Side-chain swaps in a minibinder for an AMMECR1 domain-containing protein

The target is an AMMECR1 domain-containing protein from Arcobacteraceae.

Target sequence: MDLKVLLDIARKSIFTYFDKSLVLNKEFYLSNFDELSEQRASFVTLTINGRLRGCIGSLTAHTQLYEDVFINARKAAFNDPRFEPLQFKDFTNIKIEVSVLTPPKRVTYIDRYDLKDKIIPNKHGVILSYNENQATFLPQVWEQLPSFDEFINSLCLKANVSASCLEENAQIFIYEAMKIKE

Starting binder sequence: NKNGEVTLKSAINELLDYLMFLILFYDDEEELEEIRENVKKRLREIAEELREEGKLEESQTKIVEIGEKRIDNLVEMFKKRLREKKEEKKQ

Every structure and every change in binding described here is predicted by computation, not measured.

1. True or false: would tryptophan in place of the binder's Asp17, with threonine in place of Phe25, favor binding? False; the pair is predicted to disfavor it, so the starting design remains the baseline, the best design so far. On the binder's first helix, Asp17 forms a salt bridge with target Lys158, and Phe25 rests against target Thr45 and Leu52. The swaps remove a negative charge at one site and an aromatic ring at the other. Either could matter, but the variant cannot be placed reliably on the target.

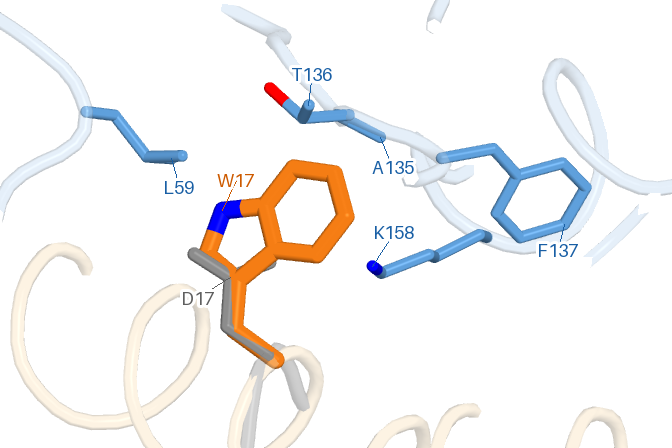
Tryptophan in place of binder Asp17, overlaid on the earlier pose, with the old side chain gray, the new one orange, and target residues including Leu59, Phe137 and Lys158 blue. Only one of the repeated predictions is pictured each time, with dashes for its possible hydrogen bonds; the description keeps to bonds found in a majority of the models.

2. How does affinity respond to phenylalanine in place of binder Met20 and leucine in place of Arg70? Predicted affinity decreases, and the baseline stands. Met20, on the first helix, lies against target Phe137 and Val141. Arg70, on the third, hydrogen-bonds to the backbone of target Lys158 and touches Asn160. The new contacts are uncertain, and this round cannot separate the two swaps.

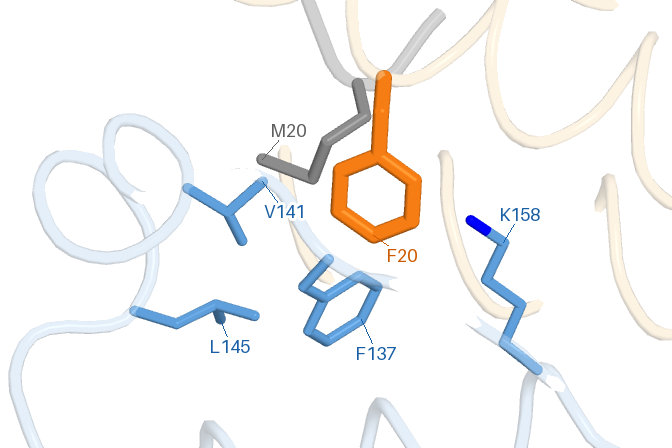
Phenylalanine in place of binder Met20, with target Phe137, Val141, Leu145 and Lys158.

3. Is binding gained or reduced with leucine in place of binder Arg70 alone? Reduced, by prediction, so arginine stays. No dependable pose emerges, but a leucine side chain cannot donate a hydrogen bond to the backbone of target Lys158, which may explain the loss. This swap could also account for the previous round, leaving the effect of phenylalanine at binder position 20 unknown.

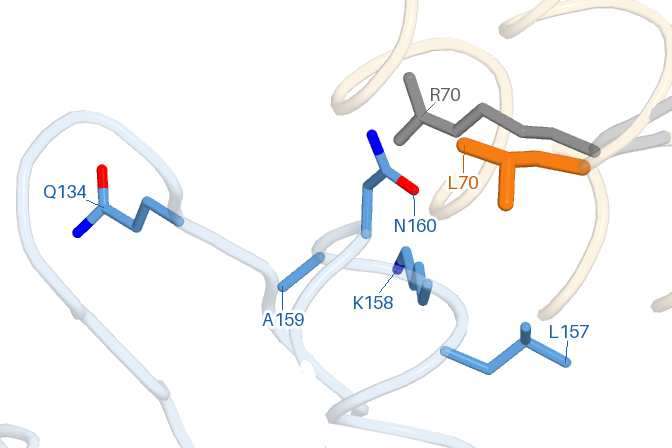
Leucine in place of binder Arg70, with target Leu157, Lys158 and Asn160.

4. True or false: would lysine in place of binder Asp17, with leucine in place of Asn73, favor binding? False; modelled binding weakens, and neither swap is kept. Lysine puts a positive charge where aspartate pairs with target Lys158, so repulsion is plausible. However, Asn73 on the third helix contacts target Leu157, and without a trustworthy pose its replacement cannot be cleared of blame.

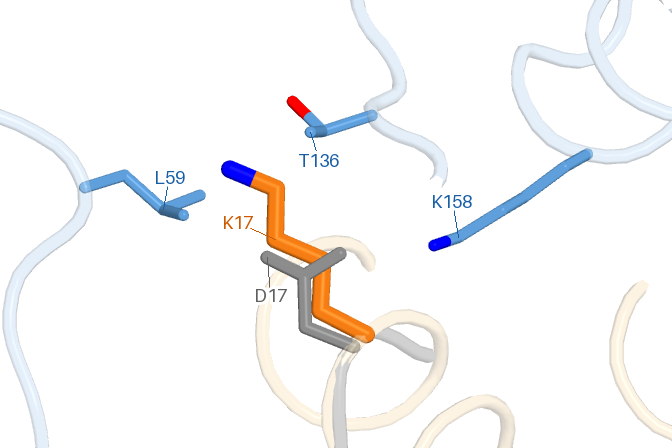
Lysine in place of binder Asp17, overlaid on the earlier pose, with target Leu59, Thr136 and Lys158.

5. What does glutamate in place of binder Met20 do to affinity? Computed affinity increases, and this design becomes the baseline. Glutamate keeps methionine's contacts with target Phe137 and Val141, while adding a hydrogen bond to the backbone of target Leu138 and a salt bridge with Lys158. The site appears to suit a side chain whose carbon stem lies along nonpolar surface while its charged tip reaches polar partners.

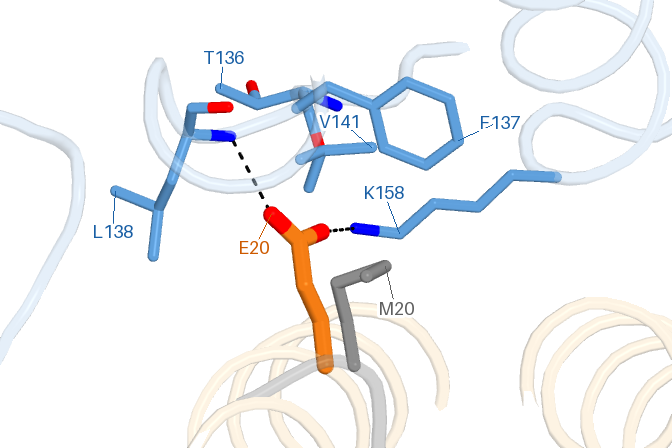
Glutamate in place of binder Met20, with target Phe137, Leu138, Val141 and Lys158.

6. Is binding gained or reduced when the binder has tyrosine in place of Asp17, tryptophan in place of Tyr18, methionine in place of Leu74 and arginine in place of Phe78? Greatly reduced, in the prediction, and the baseline holds. Asp17 contacts target Leu59 and Lys158, Tyr18 meets target Ile56, Leu74 grazes target Phe137, and Phe78 leans on target Val141 and Gln144. Losing a salt bridge, adding bulk and putting charge beside a valine could each hurt, but the variant's placement is too uncertain to tell.

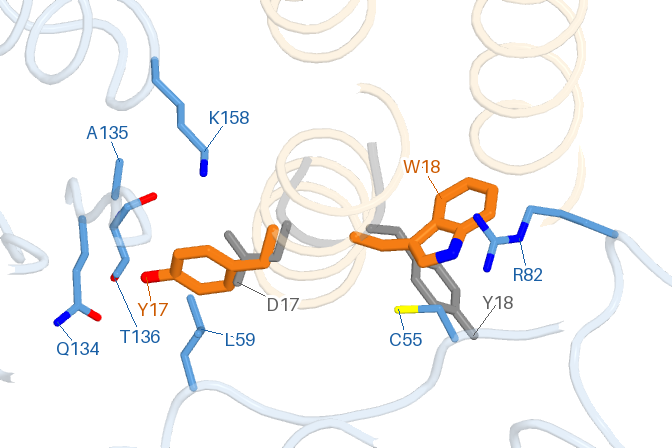
Tryptophan in place of binder Tyr18 and tyrosine in place of Asp17, overlaid on the earlier pose, with target Cys55, Leu59, Arg82 and Lys158.

7. True or false: would proline in place of binder Ile23, glutamate in place of Phe25, histidine in place of Glu31 and lysine in place of Arg70 favor binding? False; they are expected to disfavor it, and all are dropped. Ile23 and Glu31 have no lasting target contact, whereas Phe25 meets target Leu52 and Arg70 bonds to the backbone of target Lys158. Proline may disrupt the first helix, and glutamate may suit the target's leucine poorly, though no reliable pose is available to test either idea.

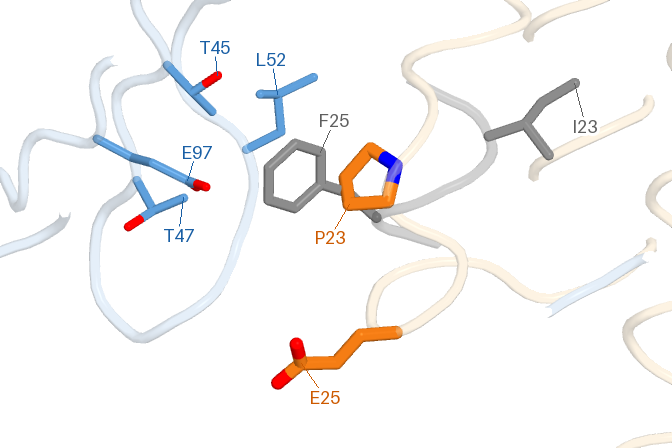
Glutamate in place of binder Phe25 and proline in place of Ile23, overlaid on the earlier pose, with target Thr45, Thr47, Leu52 and Glu97.

8. How is affinity affected by valine in place of binder Met77 and lysine in place of Arg81? Predicted affinity increases greatly, and both third-helix swaps enter the baseline. Valine keeps methionine's contact with target Ser154 and adds Leu145. Where arginine lies against target Gln144, lysine meets Leu145 and forms a salt bridge with Glu150. Elsewhere, binder Phe21 gains a backbone hydrogen bond to target Arg82 and binder Leu74 settles against target Phe137, while binder Lys9 loses a salt bridge with target Glu132. Closer packing and the new charge pair probably help, but neither swap can be credited alone.

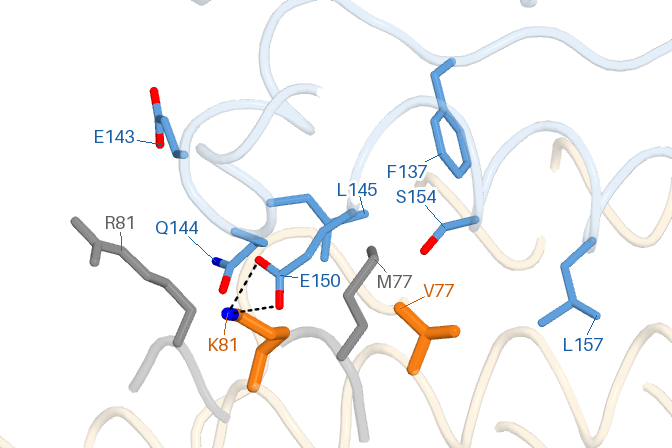
Valine in place of binder Met77 and lysine in place of Arg81, with target Gln144, Leu145, Glu150 and Ser154.

9. Is binding gained or reduced with isoleucine in place of binder Tyr18 and tyrosine in place of Glu84? Reduced, as modelled, so the baseline is unchanged. Tyr18 brushes target Ile56, Asn79 and Pro81, while Glu84 sits near the like charge of target Glu150. Neither replacement holds a steady contact, although binder Phe78 gains one with target Leu145. Removing a repulsion should help, so the loss of Tyr18 is a reasonable but unproven suspect.

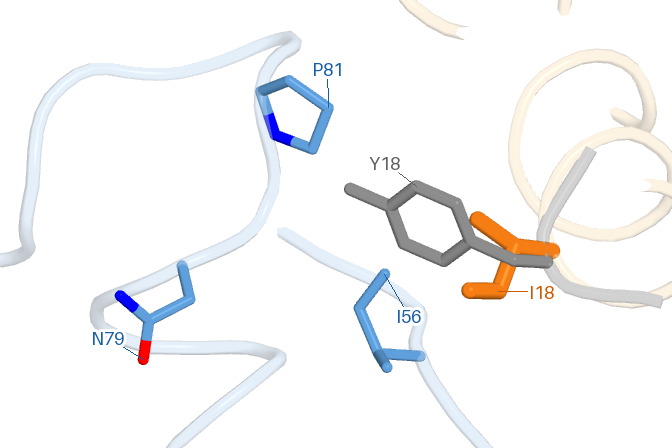
Isoleucine in place of binder Tyr18, with target Ile56, Asn79 and Pro81.

10. True or false: would histidine in place of binder Phe21, with tyrosine in place of Leu22, favor binding? False; computed binding weakens, and both first-helix swaps are set aside. Phe21 covers target Phe43, Cys55 through Leu59, and Leu138, of which histidine retains only Phe43 and Cys55. Position 22 shifts its packing from target Pro81 to Arg82, and both positions lose their backbone hydrogen bonds to that arginine. New contacts from binder Phe25 and Tyr26 apparently do not compensate. A polar ring may be a poor match for this largely nonpolar patch.

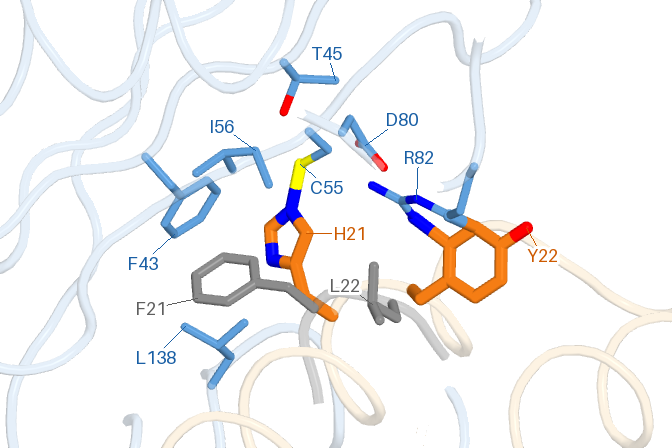
Histidine in place of binder Phe21 and tyrosine in place of Leu22, with target Phe43, Cys55, Arg82 and Leu138.

11. What happens to affinity with methionine in place of binder Lys79 and arginine in place of Lys85? Modelled affinity increases, and both third-helix swaps are carried forward. Position 79 has no stable target contact before or after. Lys85 skims target Glu143 and Gln144, and arginine skims only Gln144. The contacts do not explain this gain.

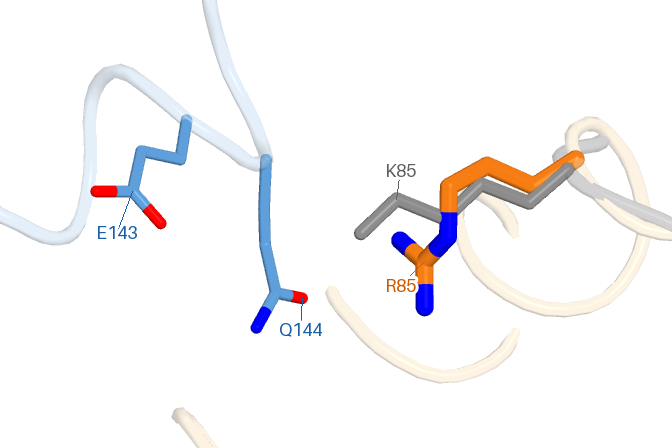
Arginine in place of binder Lys85, with target Glu143 and Gln144.

12. Is binding gained or reduced with leucine in place of binder Phe21, histidine in place of Phe25, tyrosine in place of Leu32 and serine in place of Gln60? Gained, by prediction, and all four join the baseline. Leu21 touches target Phe43 and Cys55, a smaller patch than phenylalanine covers, and His25 keeps the contacts with target Leu52 and Cys55. Tyr32, on the second helix, just reaches target Gln144, while loop position 60 still has no steady contact. Binder Tyr18 gains packing and a hydrogen bond with target Asp80, and binder Tyr26 moves from target Arg82 to Leu52, though binder Leu22 and Leu24 give up some packing. The benefit may lie partly in this rearrangement.

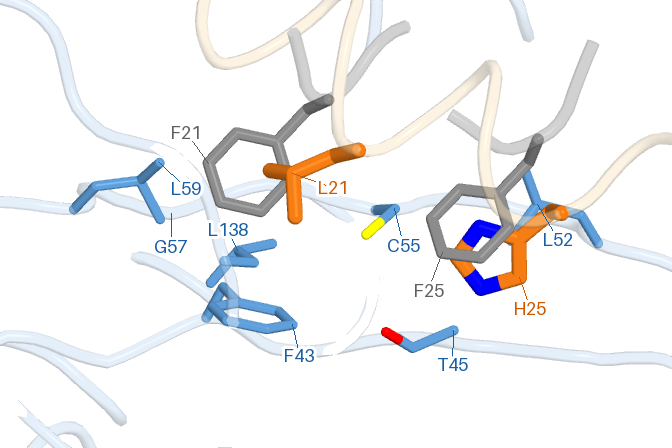
Leucine in place of binder Phe21 and histidine in place of Phe25, with target Phe43, Leu52, Cys55 and Leu138.

13. True or false: would phenylalanine in place of binder His25 favor binding? False; the reversal is predicted to disfavor it, so histidine remains. Phenylalanine still meets target Leu52 but trades Cys55 for Thr47 and Arg51. Binder Leu24 regains target Leu138, yet target Arg82 loses its salt bridge with binder Glu34 and its packing with binder Ile35. This single swap supports histidine in the present setting, perhaps because its smaller ring lets the second helix engage target Arg82.

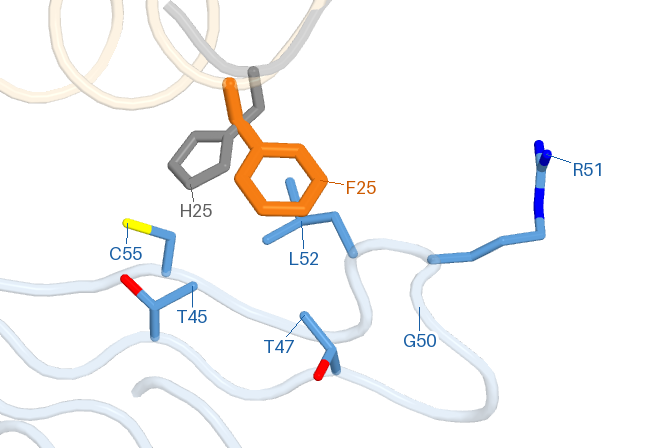
Phenylalanine in place of binder His25, with target Thr47, Arg51, Leu52 and Cys55.

14. What effect does glutamine in place of binder Arg85 have on affinity? There is no discernible effect on predicted affinity, and the baseline keeps arginine. Arginine only grazes target Gln144, and glutamine is similarly light on Glu143 and Gln144. Added packing by binder Leu24 and Lys81 brings no evident benefit. A positive charge seems unnecessary at this peripheral position.

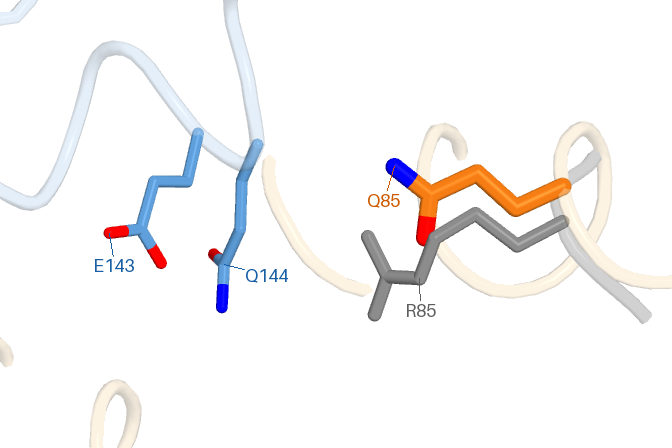
Glutamine in place of binder Arg85, with target Glu143 and Gln144.

15. Is binding gained or reduced with isoleucine in place of binder Glu20 and histidine in place of Ile23? Sharply reduced, as computed, and neither swap is adopted. Isoleucine sits against target Leu59, Phe137, Leu138 and Lys158, but cannot reproduce glutamate's hydrogen bond or salt bridge. His23 presses on target Val141 and Gln144, where Ile23 only brushes Gln144. Some packing appears elsewhere, but binder Tyr18, Leu24 and Glu31 lose interactions with target Asp80, Val141 and Arg82, respectively. Extra packing seems a poor substitute for the polar bonds, though both swaps may contribute.

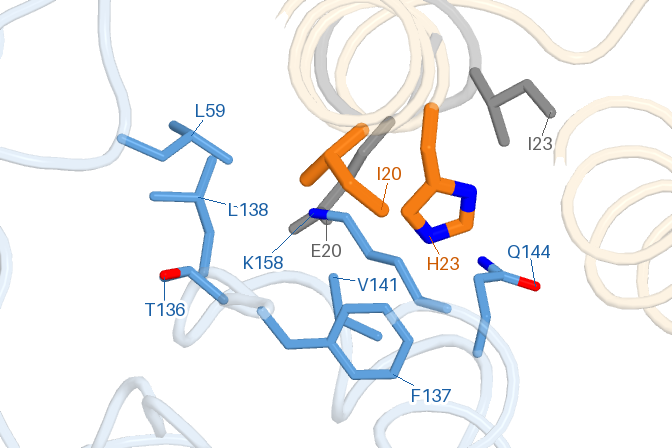
Isoleucine in place of binder Glu20 and histidine in place of Ile23, with target Phe137, Leu138, Val141, Gln144 and Lys158.

16. True or false: would methionine in place of binder Glu20 favor binding? False; expected binding weakens, and glutamate is retained. Methionine lies against target Phe137, Leu138 and Val141, but the hydrogen bond to the Leu138 backbone and the salt bridge with Lys158 are gone. Binder Leu21 also leaves target Cys55, and binder Glu34 and Ile35 leave target Arg82. Together with round 5, this points to glutamate's carboxylate as the useful feature.

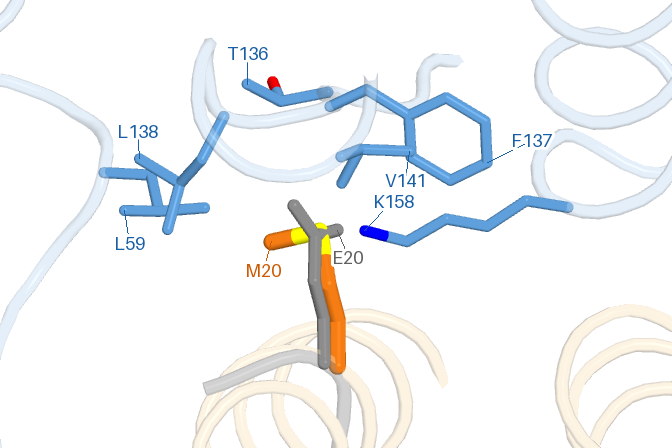
Methionine in place of binder Glu20, with target Phe137, Leu138, Val141 and Lys158.

The best design overall comes from round 12 and is predicted to bind far better than the start, with a confidently modelled interface. Its swaps give it Glu20, Leu21, His25, Tyr32, Ser60, Val77, Met79, Lys81 and Arg85.

Final binder sequence: NKNGEVTLKSAINELLDYLELLILHYDDEEEYEEIRENVKKRLREIAEELREEGKLEESSTKIVEIGEKRIDNLVEVFMKKLRERKEEKKQ

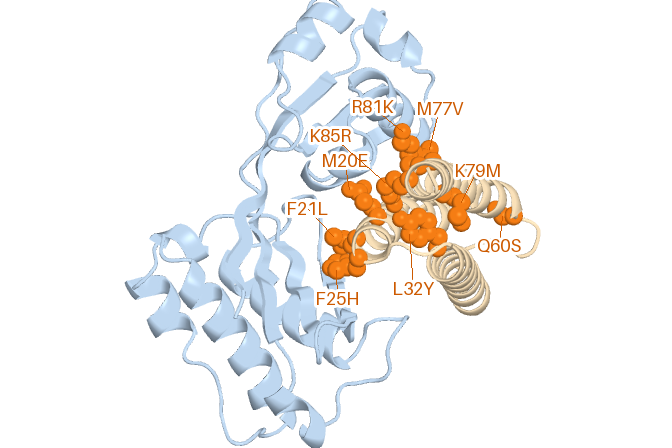
The whole final complex, with the target pale blue, the binder pale orange, and side chains that differ from the start as orange spheres.

The predictions favor a binder that surrounds target Lys158 with polar partners. The clearest preference is glutamate at binder position 20, which pairs with that lysine, bonds to the backbone of target Leu138 and still packs against Phe137 and Val141. Binder Arg70, which bonds to the lysine's backbone, is favored over leucine. Binder Asp17 also pairs with the lysine, though it is never swapped alone.

Further along the first helix, the favored binder has Tyr18 bonding to target Asp80, nonpolar Leu21 against target Phe43 and Cys55, and histidine rather than phenylalanine at position 25. On the second helix, acidic Glu31 and Glu34 pair with target Arg82. On the third, Val77 and Lys81 are favored together near target Leu145 and Glu150, with nonpolar Leu74 and Phe78 packing alongside, while position 85 tolerates a neutral side chain.

The predictions argue against trading the polar bonds of binder positions 20 and 70 for hydrophobic packing. More tentatively, since the evidence comes from combined swaps, they discourage a bulky or positive residue at 17, replacing Tyr18, histidine at 21, proline within the first helix, and a charge at 25 or 78.